# Mutating a minibinder against a Paenibacillus phosphatase

The starting design was a 74-residue helical minibinder that rested its first and third helices against a protein-tyrosine phosphatase from Paenibacillus. The structures and binding changes described here are a computer model's predictions, not laboratory observations.

Target, possibly one domain of the full protein: MAEKSKKSYQALVDNKIFIGGEQDVQSFIEEEKCEVIVDLRAESPDAQLDKEGVVRIHIPLVDKEEGQEKFLKQAVETIVKEAEAGKKVAFHCAAGRSRAGSVAIGTLLALGLSDSVDDAEARIQAIRPEVVVHEKLKKSVAEIFQLDDAKTE

Starting design: SIYFIAFPMLREYKREVRRRGLTSPAAMRALAEETIARWKRRLRASGEPLSPAEEERMAAHFRRAVEHYISQLQ

Structure prediction before any mutation:
């Protein structure tokens, strides 16, 4: 049959929402035909992609830090809104592990595809095993959704 | 934003499904419409009311989550 290929990024929701690292941006655009690229790296500049038909949205998260509810909320809103409008969306940080994982948790919760931070992380890890979300970021996600504790529910 | 309102709506909805012992999709969909109406009233009375267009997007988003929940119970 077709040659098995290993991709460094994964589809999070159907063929509409993708998660990965900074090395995956070209594949998001060229292979998956994503129209929206959400860049979560606080360390990257505010610059648009030099590619027609693709919008880069920069929402700066700092890895391993607390108090980032506003940017996490903004990222989740953007991803869900664009996907509901029928666009293919990808989001990434540097490695596609903790910051991207925290946004993926929020995305699953917002879509009603998971009921808790821990369940959402487990679902994400099933498709992208390298995802390990820092506790401070999970705490911020739990706060956005008014959950008691990200570790126990 | 409407996407974060749907989460507590869905939690409230699921608790009420369990409390009432609802098992049929028709009853679950009826409760979903009750929940939408209650949240519209609640939000209109709040300091952060939604526009009519935002209310309809909230309702549509919530209904999609309800249909997913119903499908998981089949």
């Amino acid at each position: 049959m077709a040659e098995k290929s290993k991709k460094s990024y994964q589809a999070l929701v159907d063929n509409k929402i993708f998660i990965g690292g900074e090395q995956d941006v070209q594949s998001f655009i060229e292979e998956e035909k994503c129209e929206v690229i959400v860049d979560l790296r606080a360390e990257s500049p505010d610059a648009q992609l030099d590619k027609e038909g693709v919008v880069r949205i920069h929402i700066p998260l700092v890895d391993k830090e607390e108090g980032q509810e506003k940017f996490l909320k903004q990222a989740v809103e953007t991803i869900v809104k664009e996907a509901e409008a029928g666009k293919k969306v990808a989001f990434h940080c540097a490695a596609g592990r903790s910051r991207a994982g925290s946004v993926a948790i929020g995305t699953l919760l917002a879509l009603g595809l998971s009921d808790s931070v821990d369940d959402a992380e487990a679902r994400i890890q099933a498709i992208r095993p390298e995802v390990v979300v820092h506790e401070k970021l999970k705490k911020s996600v739990a706060e956005i959704f008014q959950l008691d504790d990200a570790k126990t529910e | 934003s409407i996407y974060f309102i749907a989460f507590p709506m869905l939690r409230e909805y699921k608790r009420e499904v369990r409390r009432r012992g609802l098992t049929s999709p028709a009853a679950m969909r009826a409760l979903a419409e009750e929940t939408i109406a209650r949240w519209k009233r609640r939000l209109r009375a709040s300091g952060e009311p939604l526009s009519p267009a935002e209310e309809e997007r909230m309702a549509a988003h919530f209904r999609r989550a309800v249909e997913h929940y119903i499908s998981q119970l089949q």

Along binder helix 1, Y3, F4 and F7 lay on a largely hydrophobic surface, while K14 paired with target D115. From helix 3, H61 and R64 met target E84, and H68 leaned on target L113. Each round mutated the best binder so far, called the reference.

## Round 1: K14N and R64E

Binder K14 and R64 formed salt bridges with target D115 and E84, respectively. With K14N and R64E together, predicted affinity decreased sharply, and the starting design remained the reference. The variant had no reliable placement on the target. Losing the charge near D115 or putting an acid beside E84 could have been responsible.

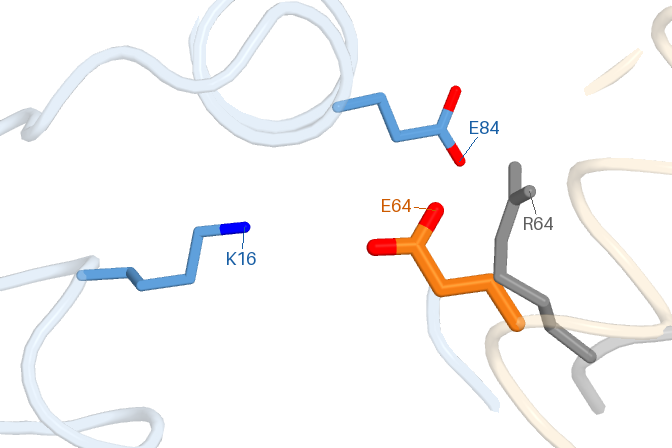
R64E near target K16 and E84, with the old side chain gray, the new one orange and target residues blue. Only one of the repeated predictions is pictured each time, with dashes for its possible hydrogen bonds; the text counts only contacts that most of the models share.

## Round 2: S1H and F7Y

S1H replaced a serine hydrogen-bonded to target E77, and F7Y added a hydroxyl to the ring lying against target L109, F145 and L147. The pair brought a large decrease in predicted affinity and was dropped. No dependable bound structure emerged. A hydroxyl may be costly to bury among those hydrophobic residues, though S1H could also have contributed.

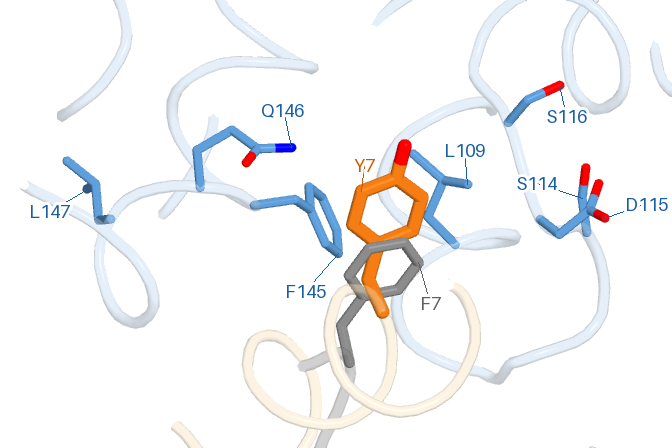
F7Y among target L109, S114, D115, S116, F145, Q146 and L147.

## Round 3: P8K

P8K put lysine in place of a helix 1 proline that had no consistent contact with the target. Predicted affinity increased, and this variant became the reference. K8 only grazed target Q146, so the benefit more likely came from the backbone: proline lacks the amide hydrogen that helical hydrogen bonding needs, and replacing it may have steadied the helix next to binder F7.

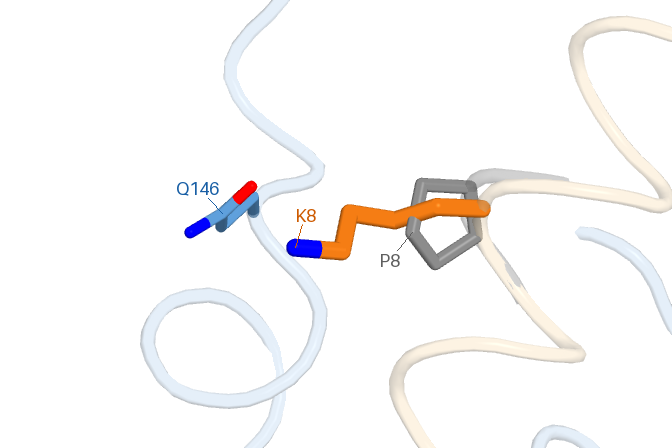
P8K beside target Q146.

## Round 4: R19A, A53E and Y69F

This round combined R19A in helix 1 with A53E and Y69F in helix 3, all at positions without lasting target contacts. The result was an increase in predicted affinity, and all three were carried forward. The new residues did not engage the target either, so contacts do not explain the gain, and no one mutation can take the credit.

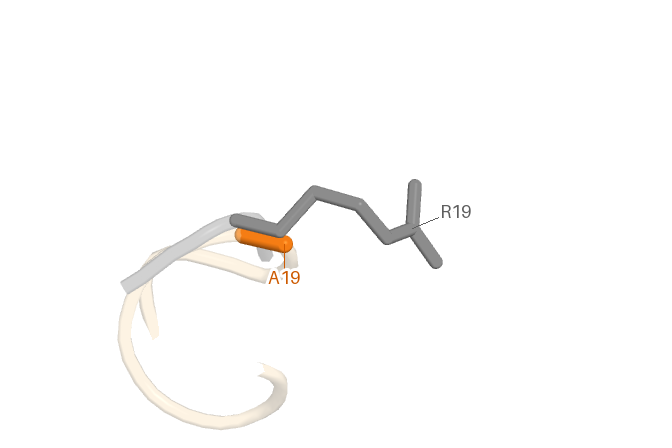
R19A, with no target residue close enough to draw.

## Round 5: F7L

F7L exchanged the aromatic ring resting on target L109, F145 and L147 for a smaller, branched side chain. Predicted affinity decreased steeply, so F7 stayed. The binder could no longer be placed with confidence. Leucine is also hydrophobic, which suggests that this patch needs the size or flat shape of phenylalanine as well as its oiliness.

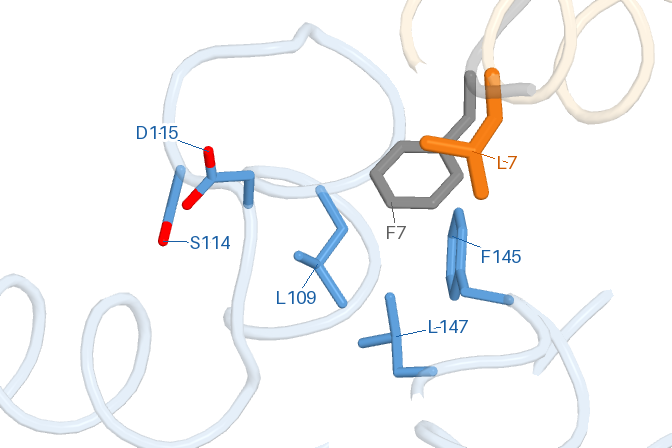
F7L among target L109, S114, D115, F145 and L147.

## Round 6: K40E and R64P

K40E reversed a charge in helix 2 that had no steady target partner, while R64P removed an arginine that lay against target E84 and formed a salt bridge with it. Predicted affinity increased, and both mutations joined the reference.

Neither new residue held a target contact. Binder H61 now packed against target E84, and binder Y3 lost its hydrogen bond to that glutamate. Proline usually strains a helix, but here it may have let H61 settle more snugly; K40E could also have supplied the gain. The R64 salt bridge was evidently dispensable in this combination.

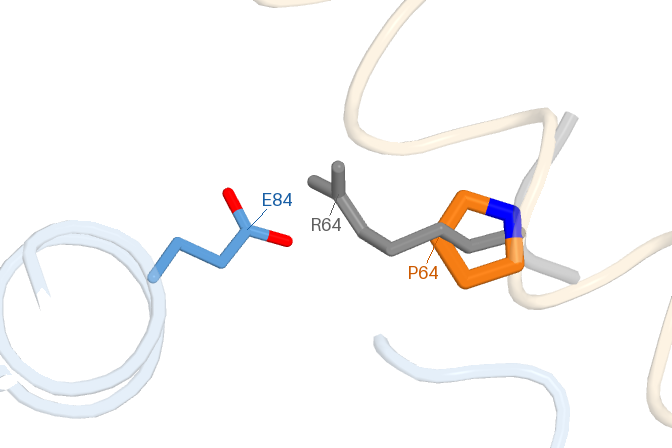
R64P beside target E84.

## Round 7: K14M

K14M swapped the lysine paired with target D115 for an uncharged side chain of similar length. A large decrease in predicted affinity followed, and the lysine was kept. M14 merely brushed D115. Since methionine offers much of lysine's reach without its charge, the salt bridge was probably what mattered.

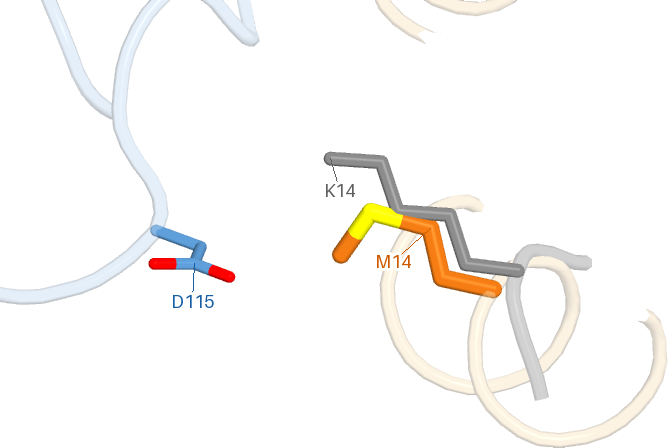
K14M beside target D115.

## Round 8: F4G

Binder F4 nestled among target K73, V76, E77, I144 and F145, and F4G removed its side chain entirely. Predicted affinity decreased greatly, leaving the reference unchanged. G4 made no stable contact, and binder Y3 lost its packing on target K81, although binder L10 settled against target G112. The vacated hydrophobic pocket is the likely cause, perhaps compounded by glycine's tendency to loosen helices.

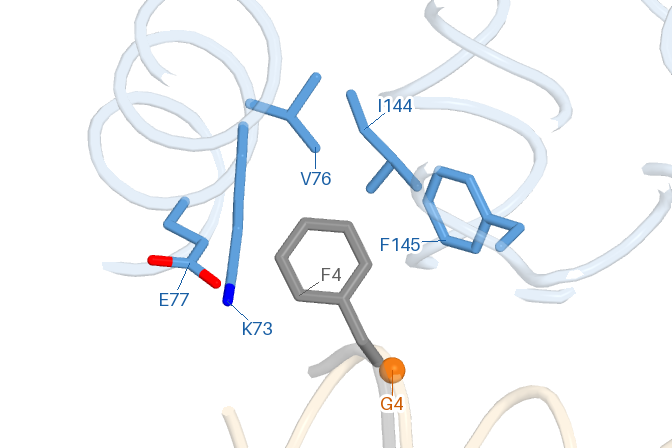
F4G among target K73, V76, E77, I144 and F145.

## Round 9: F69W

F69W enlarged a helix 3 ring that had no regular contact with the target. This decreased predicted affinity, and F69 was retained. W69 did not engage the target either, so the interface offers no explanation. The bulkier ring may have fitted less well within the binder itself.

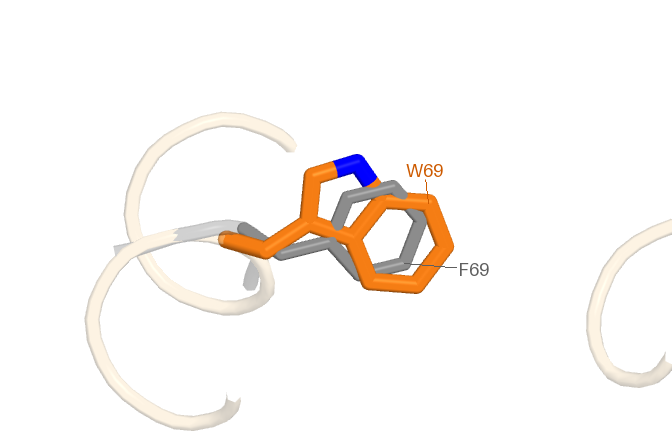
F69W, with no target residue near enough to show.

## Round 10: H68R

Binder H68 leaned on target L113, and H68R replaced it with a longer, positively charged side chain. Predicted affinity decreased, and the reference stood. R68 made a hydrogen bond to the backbone of target L111 but gave up the packing on L113. That bond, made by a flexible side chain in competition with water, may have been worth less than the contact it replaced.

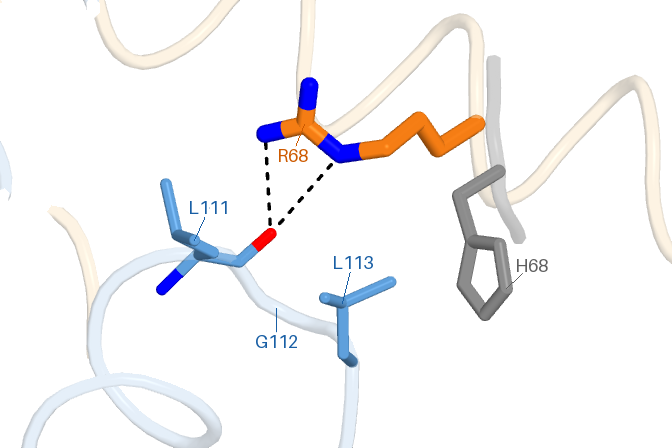
H68R near target L111, G112 and L113.

## Round 11: R57E and H61Q

R57E reversed a positive charge close to target K81, itself positive. H61Q replaced a histidine that packed against target E84 and L111 and hydrogen-bonded to E84 and the A110 backbone. Together they decreased predicted affinity sharply and were discarded. The binding arrangement became uncertain. Relieving charge repulsion would ordinarily help, so losing the histidine is the likelier cause, though this pair cannot establish that.

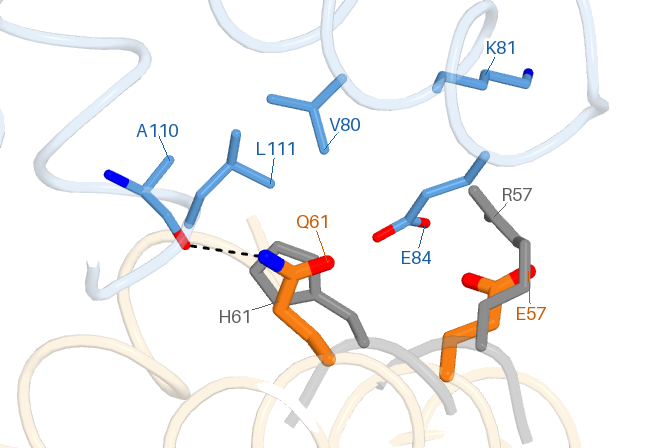
H61Q and R57E near target V80, K81, E84, A110 and L111.

## Round 12: H61S

H61S changed only that histidine, shortening the side chain that reached target E84, A110 and L111. The decrease in predicted affinity was large, and H61 stayed. S61 scarcely reached E84 and A110, while binder Y3 regained its hydrogen bond to E84. Serine can form hydrogen bonds too, but is probably too short to span these partners and has no ring to pack with.

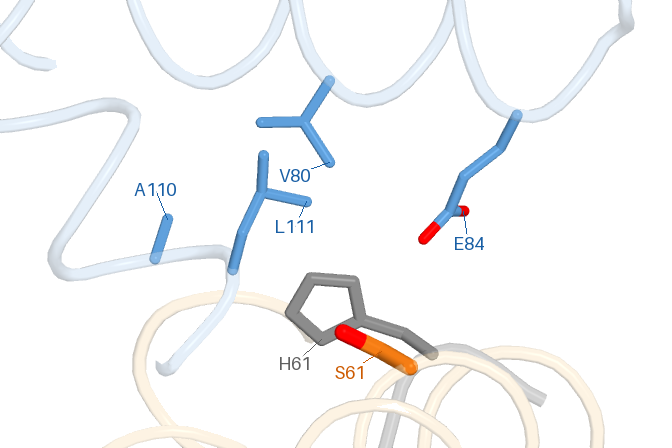
H61S near target V80, E84, A110 and L111.

## Round 13: A65L

In helix 3, A65 lightly touched target L111 and G112, and A65L added hydrophobic bulk there. Predicted affinity decreased, so the alanine remained. L65 did pack against L111, making this an added contact that brought no net benefit. The space may be too tight to take leucine without disturbing its neighbours.

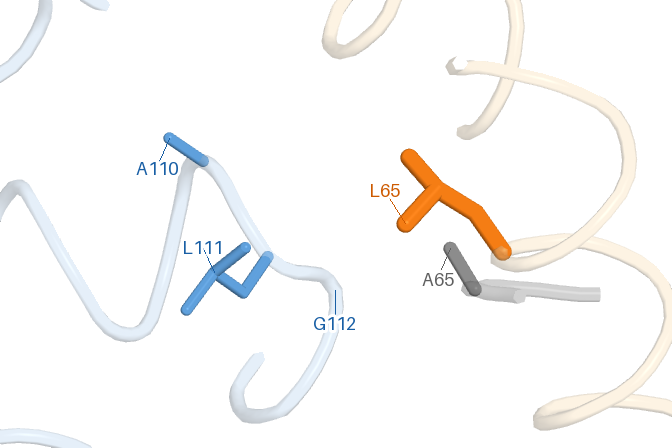
A65L near target A110, L111 and G112.

## Round 14: F4N, K8R and R57E

F4N put a polar amide into the pocket formed by target K73, V76, E77, I144 and F145. With it came K8R, at the fringe of target Q146, and R57E, near target K81. Predicted affinity decreased substantially, and none was kept.

N4 packed only against target I144, R8 still skimmed Q146, and E57 had no lasting partner. Binder S1 and Y3 lost their packing on target E77 and K81, respectively, while binder L10 gained packing on target G112. The resemblance to F4G points to the missing ring, without clearing the other mutations.

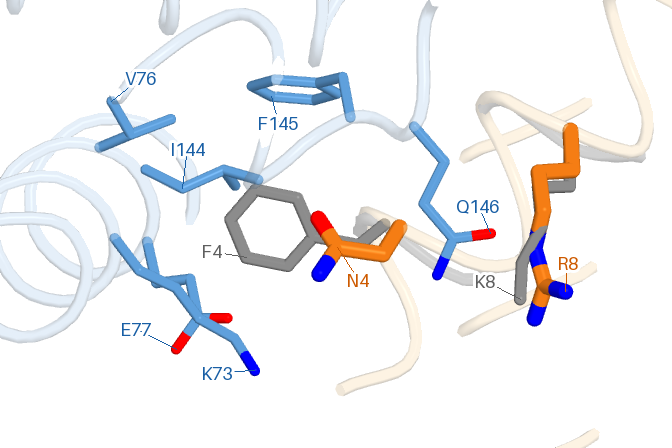
F4N and K8R near target K73, V76, E77, I144, F145 and Q146.

## Round 15: M58I

M58I altered a helix 3 methionine with no persistent target contact. It produced a steep decrease in predicted affinity and was set aside. I58 likewise lacked a target partner, and binder L10 gained packing on target G112, neither of which explains the loss. Isoleucine branches close to the backbone and may have upset the binder's internal packing.

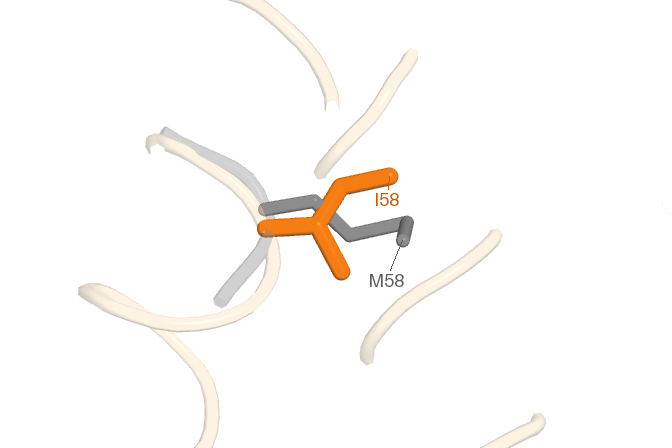
M58I, with no target residue within drawing range.

## Round 16: K8R, R57E and H61R

K8R near target Q146 and R57E near target K81 were now combined with H61R, at the position touching target E84, A110 and L111. Predicted affinity decreased greatly, and the reference held. The model found no trustworthy bound arrangement. Arginine could in principle pair with E84, but may not fit where the compact histidine did; its effect cannot be separated from the other two.

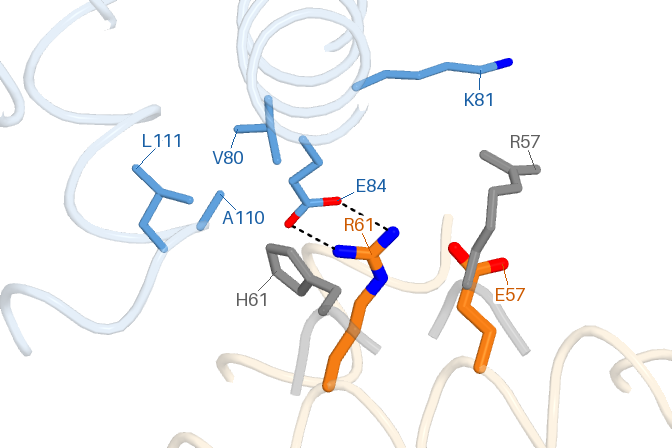
H61R and R57E near target V80, K81, E84, A110 and L111.

## Round 17: S1T and F4D

S1T added a methyl group to the serine bonded to target E77, and F4D put an acid in place of the ring among target K73, V76, E77, I144 and F145. Predicted affinity showed a large decrease, and both were dropped. The binder's position was left unresolved. Burying a negative charge in a hydrophobic pocket beside E77 is a plausible cause, although S1T was not tested alone.

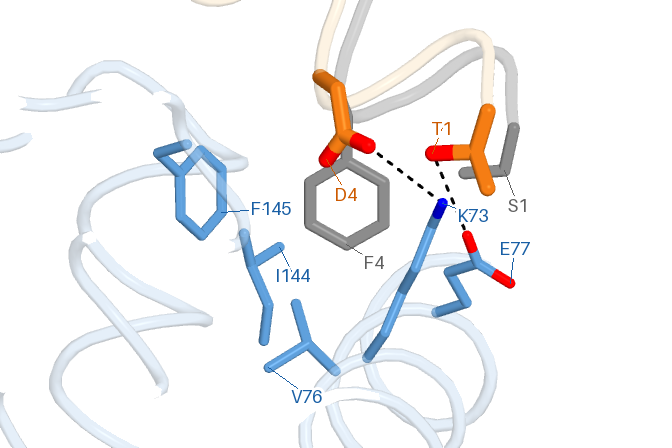
F4D and S1T near target K73, V76, E77, I144 and F145.

## Round 18: L10S

L10S made a small polar residue of a helix 1 leucine that only just touched target G112. Predicted affinity decreased sharply, so L10 was retained. S10 had no steady target contact, and binder Y3 recovered its hydrogen bond to target E84. Such modest changes hardly account for the result; leucine may help support the binder's own helices.

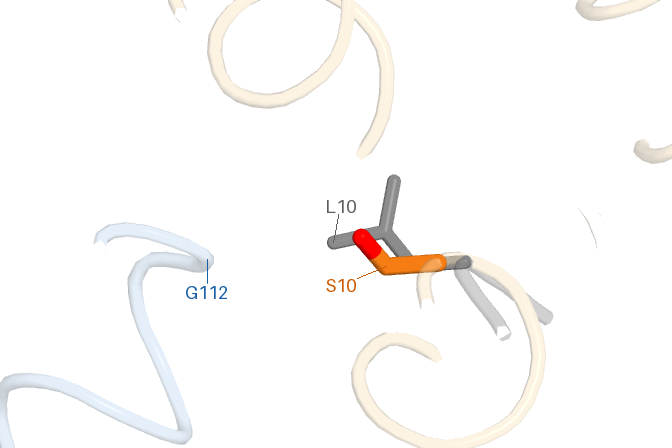
L10S near target G112.

## Round 19: S1H, F7Y and H68V

S1H changed the partner of target E77, F7Y the ring on target L109, F145 and L147, and H68V the residue against target L113. The combination decreased predicted affinity greatly and was not adopted.

H1 made a backbone hydrogen bond with E77, V68 still packed on L113, and Y7 kept the ring's partners while adding a hydrogen bond to the backbone of target D115. These contacts do not explain the loss. As in round 2, burying the hydroxyl may have been costly, but F7Y was never separated from S1H.

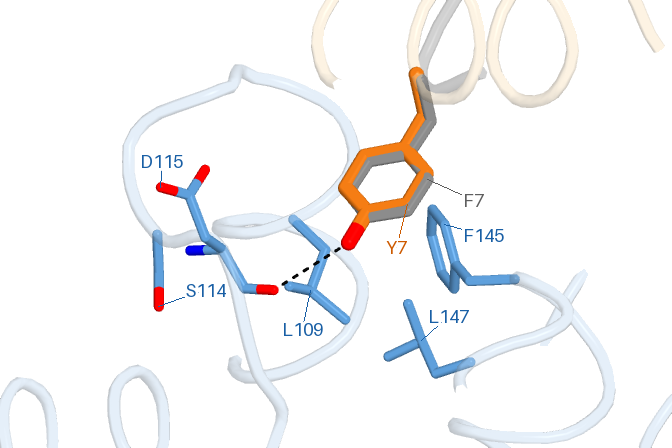
F7Y among target L109, S114, D115, F145 and L147.

## The final design

The best design was the reference from round 6, carrying P8K, R19A, K40E, A53E, R64P and Y69F. Its predicted affinity was far higher than the starting design's, and its interface was modelled with confidence.

Final sequence: SIYFIAFKMLREYKREVRARGLTSPAAMRALAEETIARWERRLRASGEPLSPEEEERMAAHFRPAVEHFISQLQ

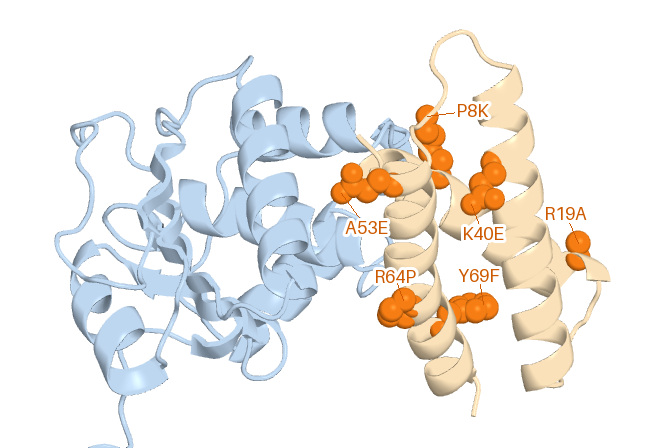
The final complex, with the target pale blue, the binder pale orange and side chains that differ from the start as orange spheres.

## What this target wants from a binder

The predictions favor phenylalanine at binder positions 4 and 7, the first against target V76, I144 and F145, the second against target L109, F145 and L147. They also favor a positive charge at 14 to pair with target D115, and histidine at 61 to link target E84, A110 and L111. Around these, binder S1 meets target E77, Y3 covers target E77, V80 and K81, and H68 suits target L113 better than arginine does.

The changes to avoid, by these predictions, are shrinking either phenylalanine, neutralizing K14, shortening H61 and enlarging A65 or F69. Polar replacements at 4 and 7 also look risky, though they were tried only in combinations. Binder L10 and M58 are worth keeping despite little or no target contact. None of the retained mutations made a substantial target contact, so the predictions favor preserving the anchors while adjusting the helices that carry them, most clearly by replacing the proline at position 8.